The target is an HRDC domain-containing protein from the Chryseobacterium group: MKVKVFQIRISEEFLTADQNAINDFLEENDVMNTNSKLIEDEMNYWSVLISYQEKKSKPVSSKAVPISEEELSEEEMIIYNKLKDWRSEKAKESQLPAYIIFHNAHLLSIAKQKPSNLEDLEQINGLGKSKTEKYGTEIIEVLENA

We start from this antibody Fv: VH: EVQLVESGGGLIQPGGSLRLSCVVSGFTISKDDISWIRQAPGKGLEWVSVIDPDGKAWYADSVKGRFTISRDSSQNTLYLQMNSLRAEDTAVYYCARQDMGLNAWGQGTLVTVSS VL: DIQMTQSPSPLSASVGDRVTITCQASQDIDDYLNWYQQKPGKAPKLLIHDADILQAGVPSRFSGSGSGTDFTFTISSLQPEDIATYYCQQESGLELTFGGGTKVEIK

Folding the sequences together gives this model.
């Protein structure tokens, strides 16, 4: 459990910006409790104490260093090439460019992280629910058969 | 560092032909999707063509049949062959790498089609 | 192909203002929408991909939101160096169509 204090200044200059800051924080974290008090001073403001936990979302390490093809191990390269072959076949079936299926960056991340299920696959940055729902089962099968 | 440098633009009469080149460094041209994007003077951006890693090409309807995208992997160079040029093809032409958006762009080359 | 309608265009605002640009797609494009900044005489620069993911090195005052057909690009506090034309662009369909652009100027 962590805590953070916000000040929401009541003025035309600052109110909107201060509200946006706390609202962004509320969206990014699991809030357990809030306490607020109006502080009367030269400029009035709400002092807001928030008790929270950070959401379990994207692994930070998956985005800390850009992944290039040259950074793949021999095993990871084999997986990446199988994923590219799968993408090429899917693109032919759909009569669409390969990038509409997946970008190279997606396939590099999949080869590196080797997600074992749809939940893990969905956590890879840039995939989201739509591509996971459409292609996720096939991707997991490619990884299992590699 | 990723760099793309366009060349081959110039003044041409309607019905003429030009070939644009895009020399790429910092990545291998045959491994990424690479697009041509154009911008008429004072106007917005318009996608023109893309070539994918398998060498397959797609075109905007406005240029289909007149333009051909190709590449030479040994020279790490992308080409756009433009035939039967029209006044409405006048634009700055950019090449750009496409990988979760158009994330690297050249500085463009101007093509002017005028009598 | 998928049409992208962008508004407002143009837009004048003061330094420090919150600037909001909207983009509407003619059909559902999920979150496959990118935002670009183009300064005069320069090539476009990718700021945001997949509706809300900032490119590395892009200041945090820039943000994006939306899915489906309605998307919003926001500059939380306009700075002088943000004078540019901003474009949305979809990556859902075969043709990568762009919005018409929003030229942002300082009053």
């Amino acid at each position: 459990m962590k805590v953070k204090v916000f000040q929401i200044r009541i003025s035309e200059e600052f109110l909107t910006a201060d509200q946006n800051a706390i609202n962004d924080f509320l969206e990014e974290n699991d809030v357990m409790n809030t306490n607020s008090k109006l502080i009367e001073d030269e400029m009035n403001y709400w002092s807001v104490l928030i008790s929270y936990q950070e959401k379990k979302s994207k692994p930070v390490s998956s985005k800390a260093v850009p992944i290039s093809e040259e950074e793949l191990s021999e095993e990871e390269m084999i997986i990446y090439n199988k994923l590219k072959d799968w993408r090429s076949e899917k693109a032919k079936e759909s009569q669409l460019p390969a990038y509409i299926i997946f970008h190279n960056a997606h396939l590099l991340s999949i080869a590196k992280q080797k997600p074992s299920n749809l939940e893990d696959l969905e956590q890879i940055n840039g995939l989201g629910k739509s591509k996971t729902e459409k292609y996720g089962t096939e991707i997991i099968e490619v990884l299992e058969n590699a | 560092e990723v760099q793309l440098v366009e060349s081959g633009g110039g003044l041409i009469q309607p019905g003429g032909s030009l070939r644009l080149s895009c020399v790429v460094s910092g990545f291998t041209i045959s491994k990424d999707d690479i697009s041509w994007i154009r911008q008429a003077p004072g106007k917005g951006l318009e996608w023109v063509s893309v070539i994918d890693p398998d060498g397959k090409a797609w075109y905007a309807d406005s240029v289909k049949g007149r333009f051909t995208i190709s590449r030479d992997s040994s020279q790490n160079t992308l080409y756009l062959q433009m035939n039967s040029l029209r006044a409405e093809d006048t634009a700055v032409y950019y090449c750009a790498r496409q990988d979760m958006g158009l994330n690297a762009w050249g500085q463009g080359t101007l093509v002017t089609v005028s009598s | 192909d998928i049409q992208m309608t962008q508004s407002p265009s143009p837009l004048s605002a003061s330094v420090g203002d919150r600037v909001t640009i909207t983009c509407q797609a003619s059909q559902d494009i999920d979150d496959y929408l990118n935002w670009y900044q183009q300064k005069p005489g320069k090539a476009p620069k990718l700021l945001i991909h997949d509706a809300d993911i900032l490119q590395a090195g892009v200041p945090s005052r820039f943000s994006g939101s939306g899915s489906g057909t309605d998307f919003t690009f926001t500059i939380s506090s306009l700075q002088p160096e943000d004078i540019a034309t901003y474009y949305c662009q979809q990556e859902s369909g075969l043709e990568l169509t762009f919005g018409g652009g929003t030229k942002v100027e300082i009053k």

Binder residues are labelled HC or LC and numbered sequentially along each chain; unlabelled residues belong to the target. The site centres on Pro97 and Tyr99, which both antibody chains touch. The heavy chain also meets Glu69, Ser88 and His103 through His106, while the light chain reaches Ser130 and Lys131. Our structures are predictions, and every binding outcome is computed from them, not measured.

## Mutant 1

We begin with HC p.Val50Trp and LC p.Ser92Gln. The valine rests against Tyr99, and the serine grazes Ile100. With this pair, predicted binding suffers badly. No reliable pose emerges, though tryptophan may simply be too large beside Tyr99.

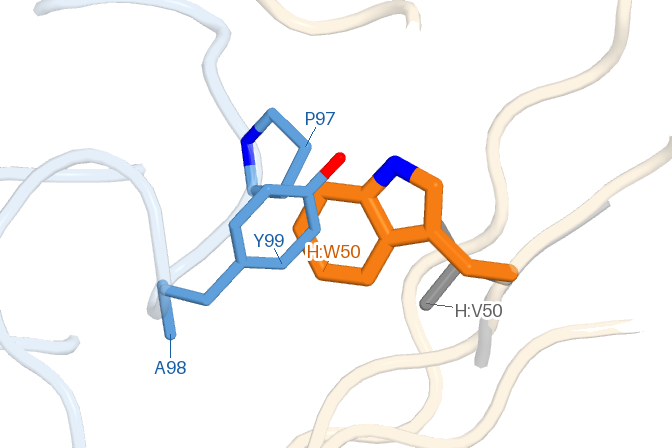
HC p.Val50Trp is laid onto the earlier pose, with the old side chain gray, the new one orange, and target Pro97, Ala98 and Tyr99 blue. Dashes in these pictures mark polar contacts in a single prediction; the description keeps to bonds found in a majority of the models.

## Mutant 2

Next come HC p.Lys31Asn and HC p.Asp52Val. The lysine forms a salt bridge with Glu69, while the aspartate brushes Pro97 and Ala98. The model suggests that these substitutions loosen binding relative to the start. The pose is uncertain, but asparagine cannot supply that salt bridge, which may contribute.

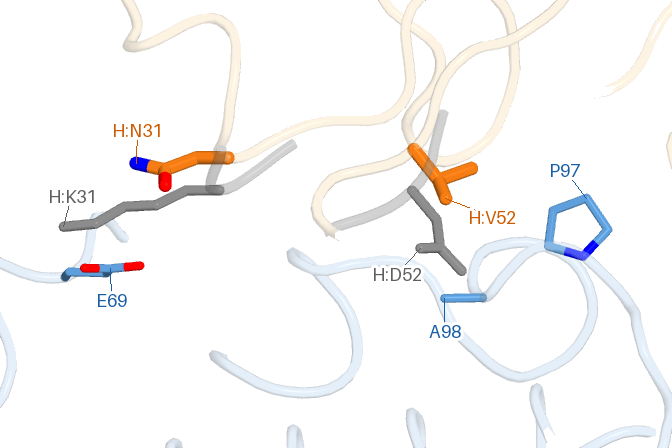
HC p.Lys31Asn and HC p.Asp52Val appear with target Glu69, Pro97 and Ala98.

## Mutant 3

Now take HC p.Asp32Asn and HC p.Lys56Arg. The aspartate hydrogen-bonds to Asn104, and the lysine only skims Lys92. Predicted affinity increases greatly, and this mutant becomes our working design.

The asparagine keeps the Asn104 bond. The arginine lies against Ala91 and hydrogen-bonds to the backbones of Ala91 and Leu96. HC Asp33 and HC Asp52 gain bonds to the backbones of Tyr99 and Ala98, respectively. Arginine's reach and multiple donors plausibly help, though the two substitutions share the credit.

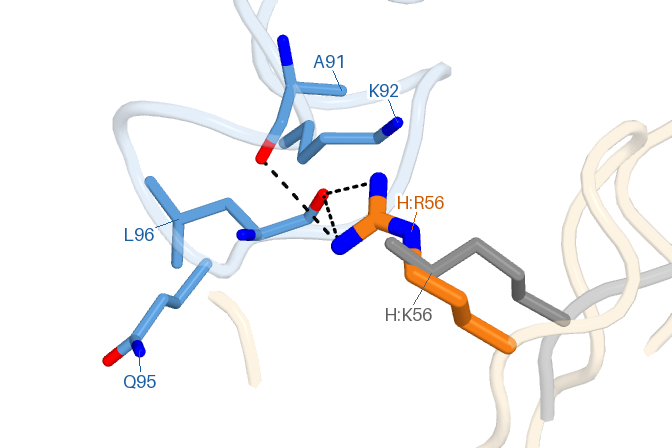
HC p.Lys56Arg is shown with target Ala91, Lys92, Gln95 and Leu96.

## Mutant 4

HC p.Asp33Ile and HC p.Val50Ile alter two residues touching Tyr99, the aspartate also bonding to its backbone. Here, predicted binding suffers against the working design. Both isoleucines touch Tyr99, but HC positions 33 and 52 lose their bonds to the target backbone. Added hydrophobic contact seems a poor exchange for those bonds.

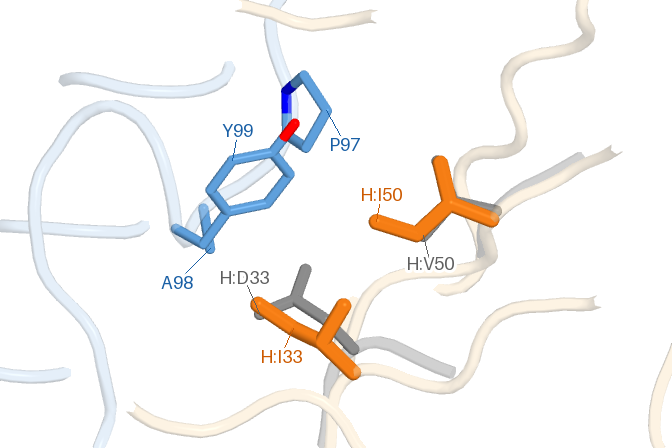
HC p.Asp33Ile and HC p.Val50Ile appear with target Pro97, Ala98 and Tyr99.

## Mutant 5

HC p.Lys31Glu reverses the charge facing Glu69, and HC p.Arg56Lys replaces the arginine bonded to Ala91 and Leu96. The modeled complex suggests that the pair loosens binding. The glutamate finds a salt bridge with Lys84 but sits near the like-charged Glu69, and the lysine merely grazes Gln95. Repulsion, lost backbone bonds, or both could be responsible.

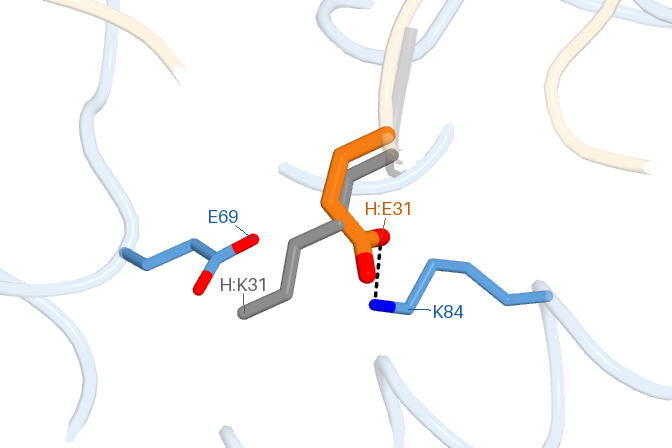
HC p.Lys31Glu is shown with target Glu69 and Lys84.

## Mutant 6

Consider HC p.Asn32Glu with HC p.Met100Leu. The asparagine bonds to Asn104, and the methionine, in CDR-H3, nestles against His103, Ala105 and His106. Predicted affinity is roughly maintained, so the working design stays. Both new residues reproduce the old contacts, which probably explains the tie.

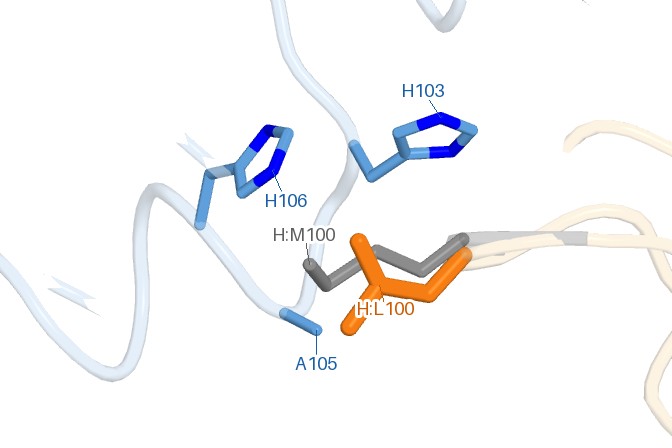
HC p.Met100Leu appears with target His103, Ala105 and His106, the old binder laid onto the new pose.

## Mutant 7

Now we have HC p.Asp52Tyr and LC p.Leu96Val. The aspartate touches Pro97 and bonds to the Ala98 backbone, while the leucine contacts Tyr99. With these substitutions, predicted binding suffers severely. There is no trustworthy pose to inspect, but a bulky ring may fit poorly so near the target backbone.

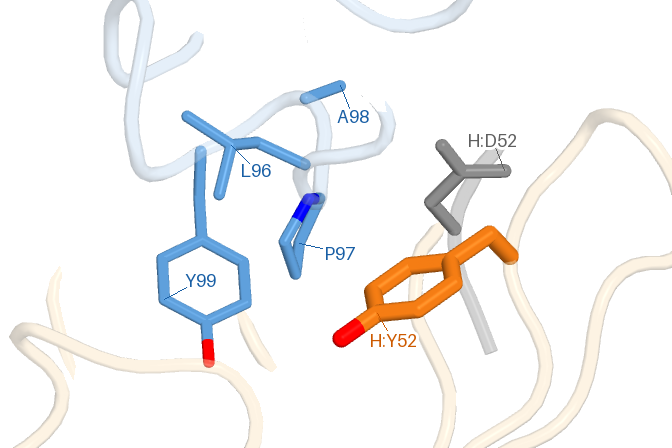
HC p.Asp52Tyr is shown with target Leu96 through Tyr99.

## Mutant 8

This mutant combines HC p.Met100Leu, at the His103, Ala105 and His106 patch, with LC p.Leu96Lys, where leucine touches Tyr99. The modeled complex suggests tighter binding, and we carry both forward.

HC Leu100 preserves the methionine's contacts, LC Lys96 makes no lasting target contact, and HC Asp33 gains packing and a backbone bond at Ala98. The lysine might act indirectly on the acidic binder loops, but neither substitution is tested alone.

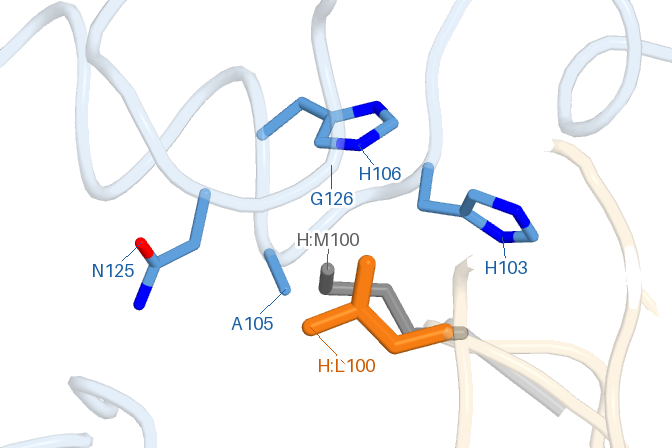
HC p.Met100Leu appears with target His103, Ala105, His106, Asn125 and Gly126.

## Mutant 9

Next are HC p.Asn32Thr and HC p.Gly101Ser. The asparagine bonds to Asn104, and the glycine just reaches His103. Predicted affinity decreases. The serine gains a backbone hydrogen bond with His103, but threonine loses the Asn104 bond and the heavy chain's hold on Ala98 weakens. Threonine may lack the reach that aspartate, asparagine and glutamate all have here.

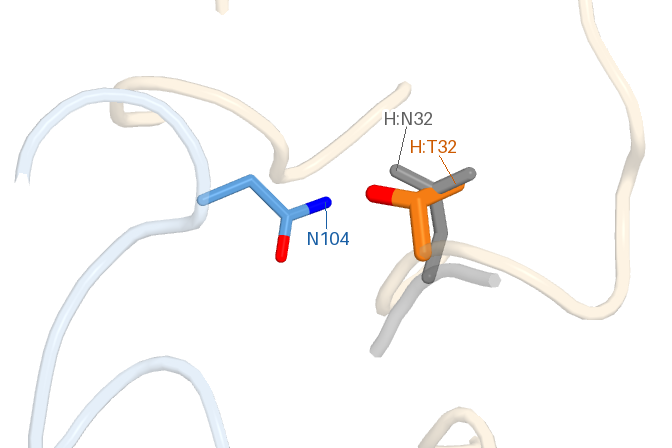
HC p.Asn32Thr is shown with target Asn104.

## Mutant 10

HC p.Lys31Arg changes the partner of Glu69, and HC p.Asp52Asn changes the residue holding Pro97 and Ala98. On this pairing, predicted binding suffers heavily, and the model finds no convincing pose. Arginine keeps the positive charge, so suspicion falls on the lost carboxylate, without proof.

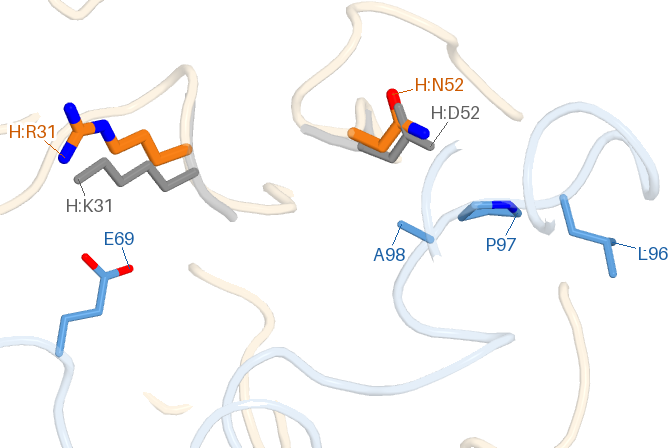
HC p.Asp52Asn and HC p.Lys31Arg appear with target Glu69 and Leu96 through Ala98.

## Mutant 11

HC p.Asp52Asn returns beside Pro97 and Ala98, now with HC p.Leu100Tyr, where leucine meets His103, Ala105 and His106. The modeled complex suggests much looser binding. The pose shifts, and although tyrosine bonds to the Ala105 backbone, the asparagine scarcely touches Ala98, and HC Asp33 and HC Pro53 let go of it. Either lost charge or added bulk could displace the binder.

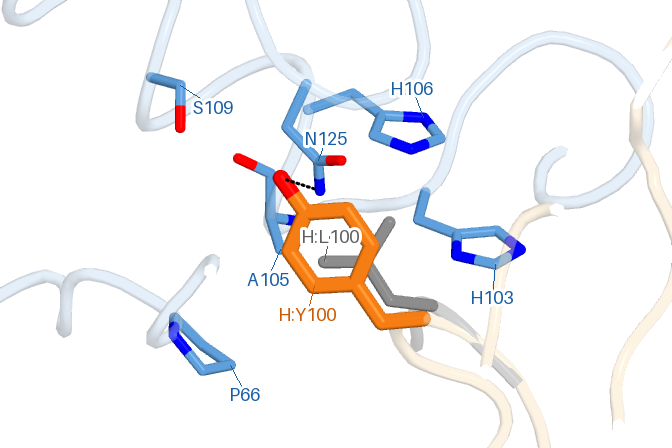
HC p.Leu100Tyr appears with target residues including His103, Ala105 and His106, the old binder laid onto the new pose.

## Mutant 12

Now consider HC p.Asp33Glu and LC p.Glu95Leu. The aspartate bonds to the backbones of Ala98 and Tyr99, whereas LC Glu95 has no stable target contact. Predicted affinity decreases sharply, leaving no dependable pose. An extra methylene at HC position 33 could misplace the carboxylate, though an indirect light-chain effect remains possible.

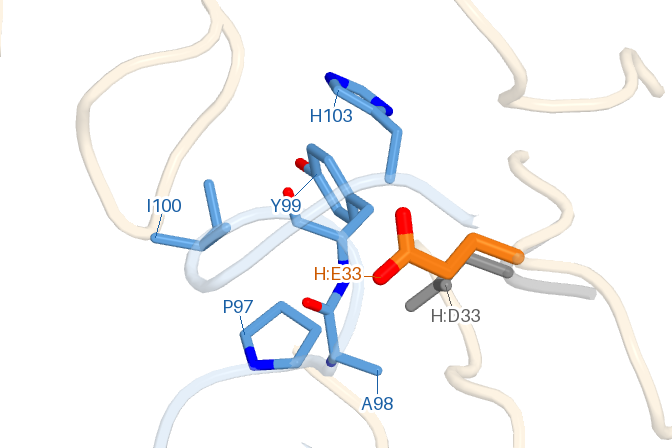
HC p.Asp33Glu is laid onto the earlier pose beside target Pro97 through Ile100 and His103.

## Mutant 13

HC p.Asp33Tyr replaces that same partner of Ala98 and Tyr99, and LC p.Ser92Asn replaces the serine grazing Ile100. In this case, predicted binding suffers greatly. Tyrosine touches Tyr99 without the backbone bonds, and asparagine only brushes Ile100 and Lys131. The binder shifts, gaining light-chain contacts while CDR-H1 loses its bonds to Glu69 and Asn104, perhaps because the ring pushes that loop away.

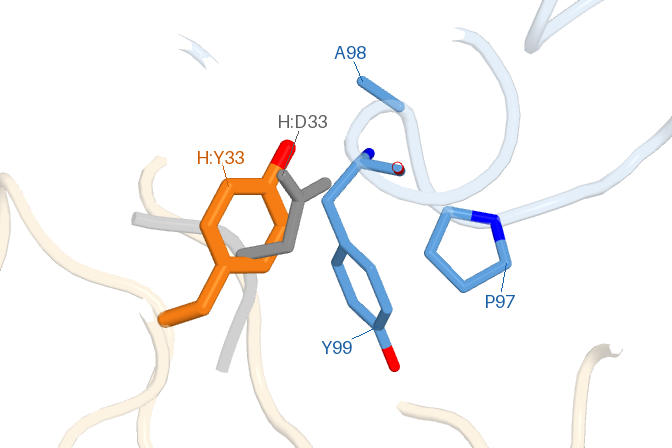
HC p.Asp33Tyr is shown with target Pro97, Ala98 and Tyr99.

## Mutant 14

Here HC p.Asp52Asn, at the Pro97 and Ala98 contact, joins HC p.Leu100Arg, at the His103, Ala105 and His106 patch. The model suggests that they loosen binding drastically. Without a credible pose, contacts cannot explain this, but all three mutants with HC Asn52 fare far worse, hinting that the carboxylate matters.

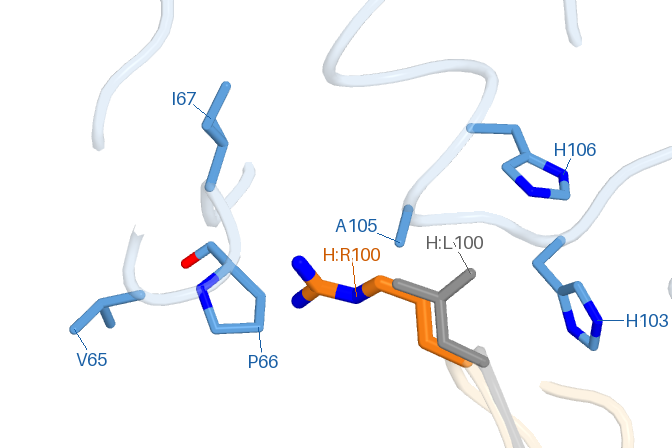
HC p.Leu100Arg is laid onto the earlier pose near target Val65 through Ile67, His103, Ala105 and His106.

## Mutant 15

We turn to HC p.Gln98Ile and LC p.Glu91Ile. The glutamine lies against Tyr99, and the glutamate hydrogen-bonds to His103. Predicted affinity increases, and both substitutions join the working design.

HC Ile98 still meets Tyr99, LC Ile91 only grazes Ile100 and His103, and HC Asp99 gains packing against Ala105. A less polar setting for the Tyr99 ring may outweigh the lost hydrogen bond.

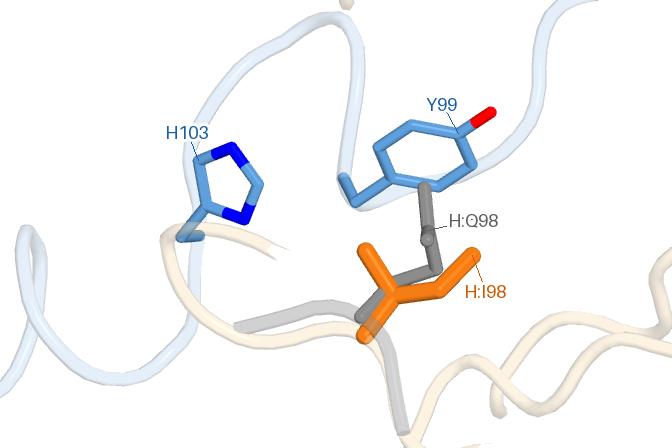
HC p.Gln98Ile appears with target Tyr99 and His103.

## What this target wants

Mutant 15 is our best design overall, predicted to bind far better than the start: VH: EVQLVESGGGLIQPGGSLRLSCVVSGFTISKNDISWIRQAPGKGLEWVSVIDPDGRAWYADSVKGRFTISRDSSQNTLYLQMNSLRAEDTAVYYCARIDLGLNAWGQGTLVTVSS VL: DIQMTQSPSPLSASVGDRVTITCQASQDIDDYLNWYQQKPGKAPKLLIHDADILQAGVPSRFSGSGSGTDFTFTISSLQPEDIATYYCQQISGLEKTFGGGTKVEIK

It carries HC p.Asp32Asn, HC p.Lys56Arg, HC p.Gln98Ile, HC p.Met100Leu, LC p.Glu91Ile and LC p.Leu96Lys.

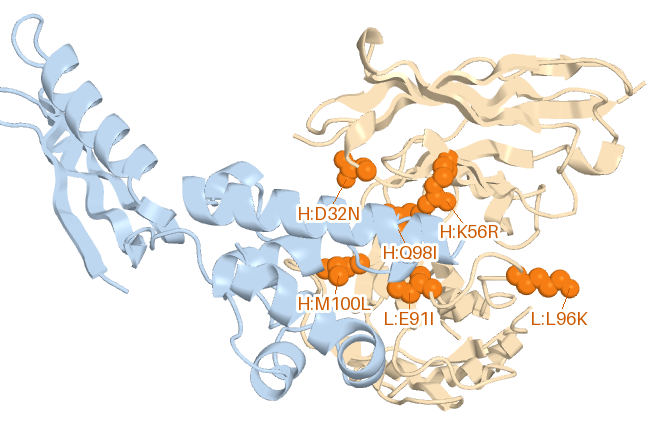
The final complex shows the target in pale blue and the binder in pale orange, with side chains that differ from the start as orange spheres.

Because substitutions always come in pairs here, lessons about single positions are inferences. Above all, the predictions favor hydrogen bonds to the target backbone from Leu96 to Tyr99, supplied by the short carboxylates of HC Asp33 and HC Asp52 and the long side chain of HC Arg56. They favor hydrophobic packing around Pro97 and Tyr99, from HC Trp58, HC Ile98 and LC Leu94.

Around that core, they prefer lysine at HC 31 facing Glu69, a polar side chain at HC 32 long enough to reach Asn104, and leucine or methionine at HC 100. They disfavor every mutant that replaces HC Asp33 or HC Asp52, even conservatively, along with those that enlarge HC Val50 or put tyrosine or arginine at HC 100.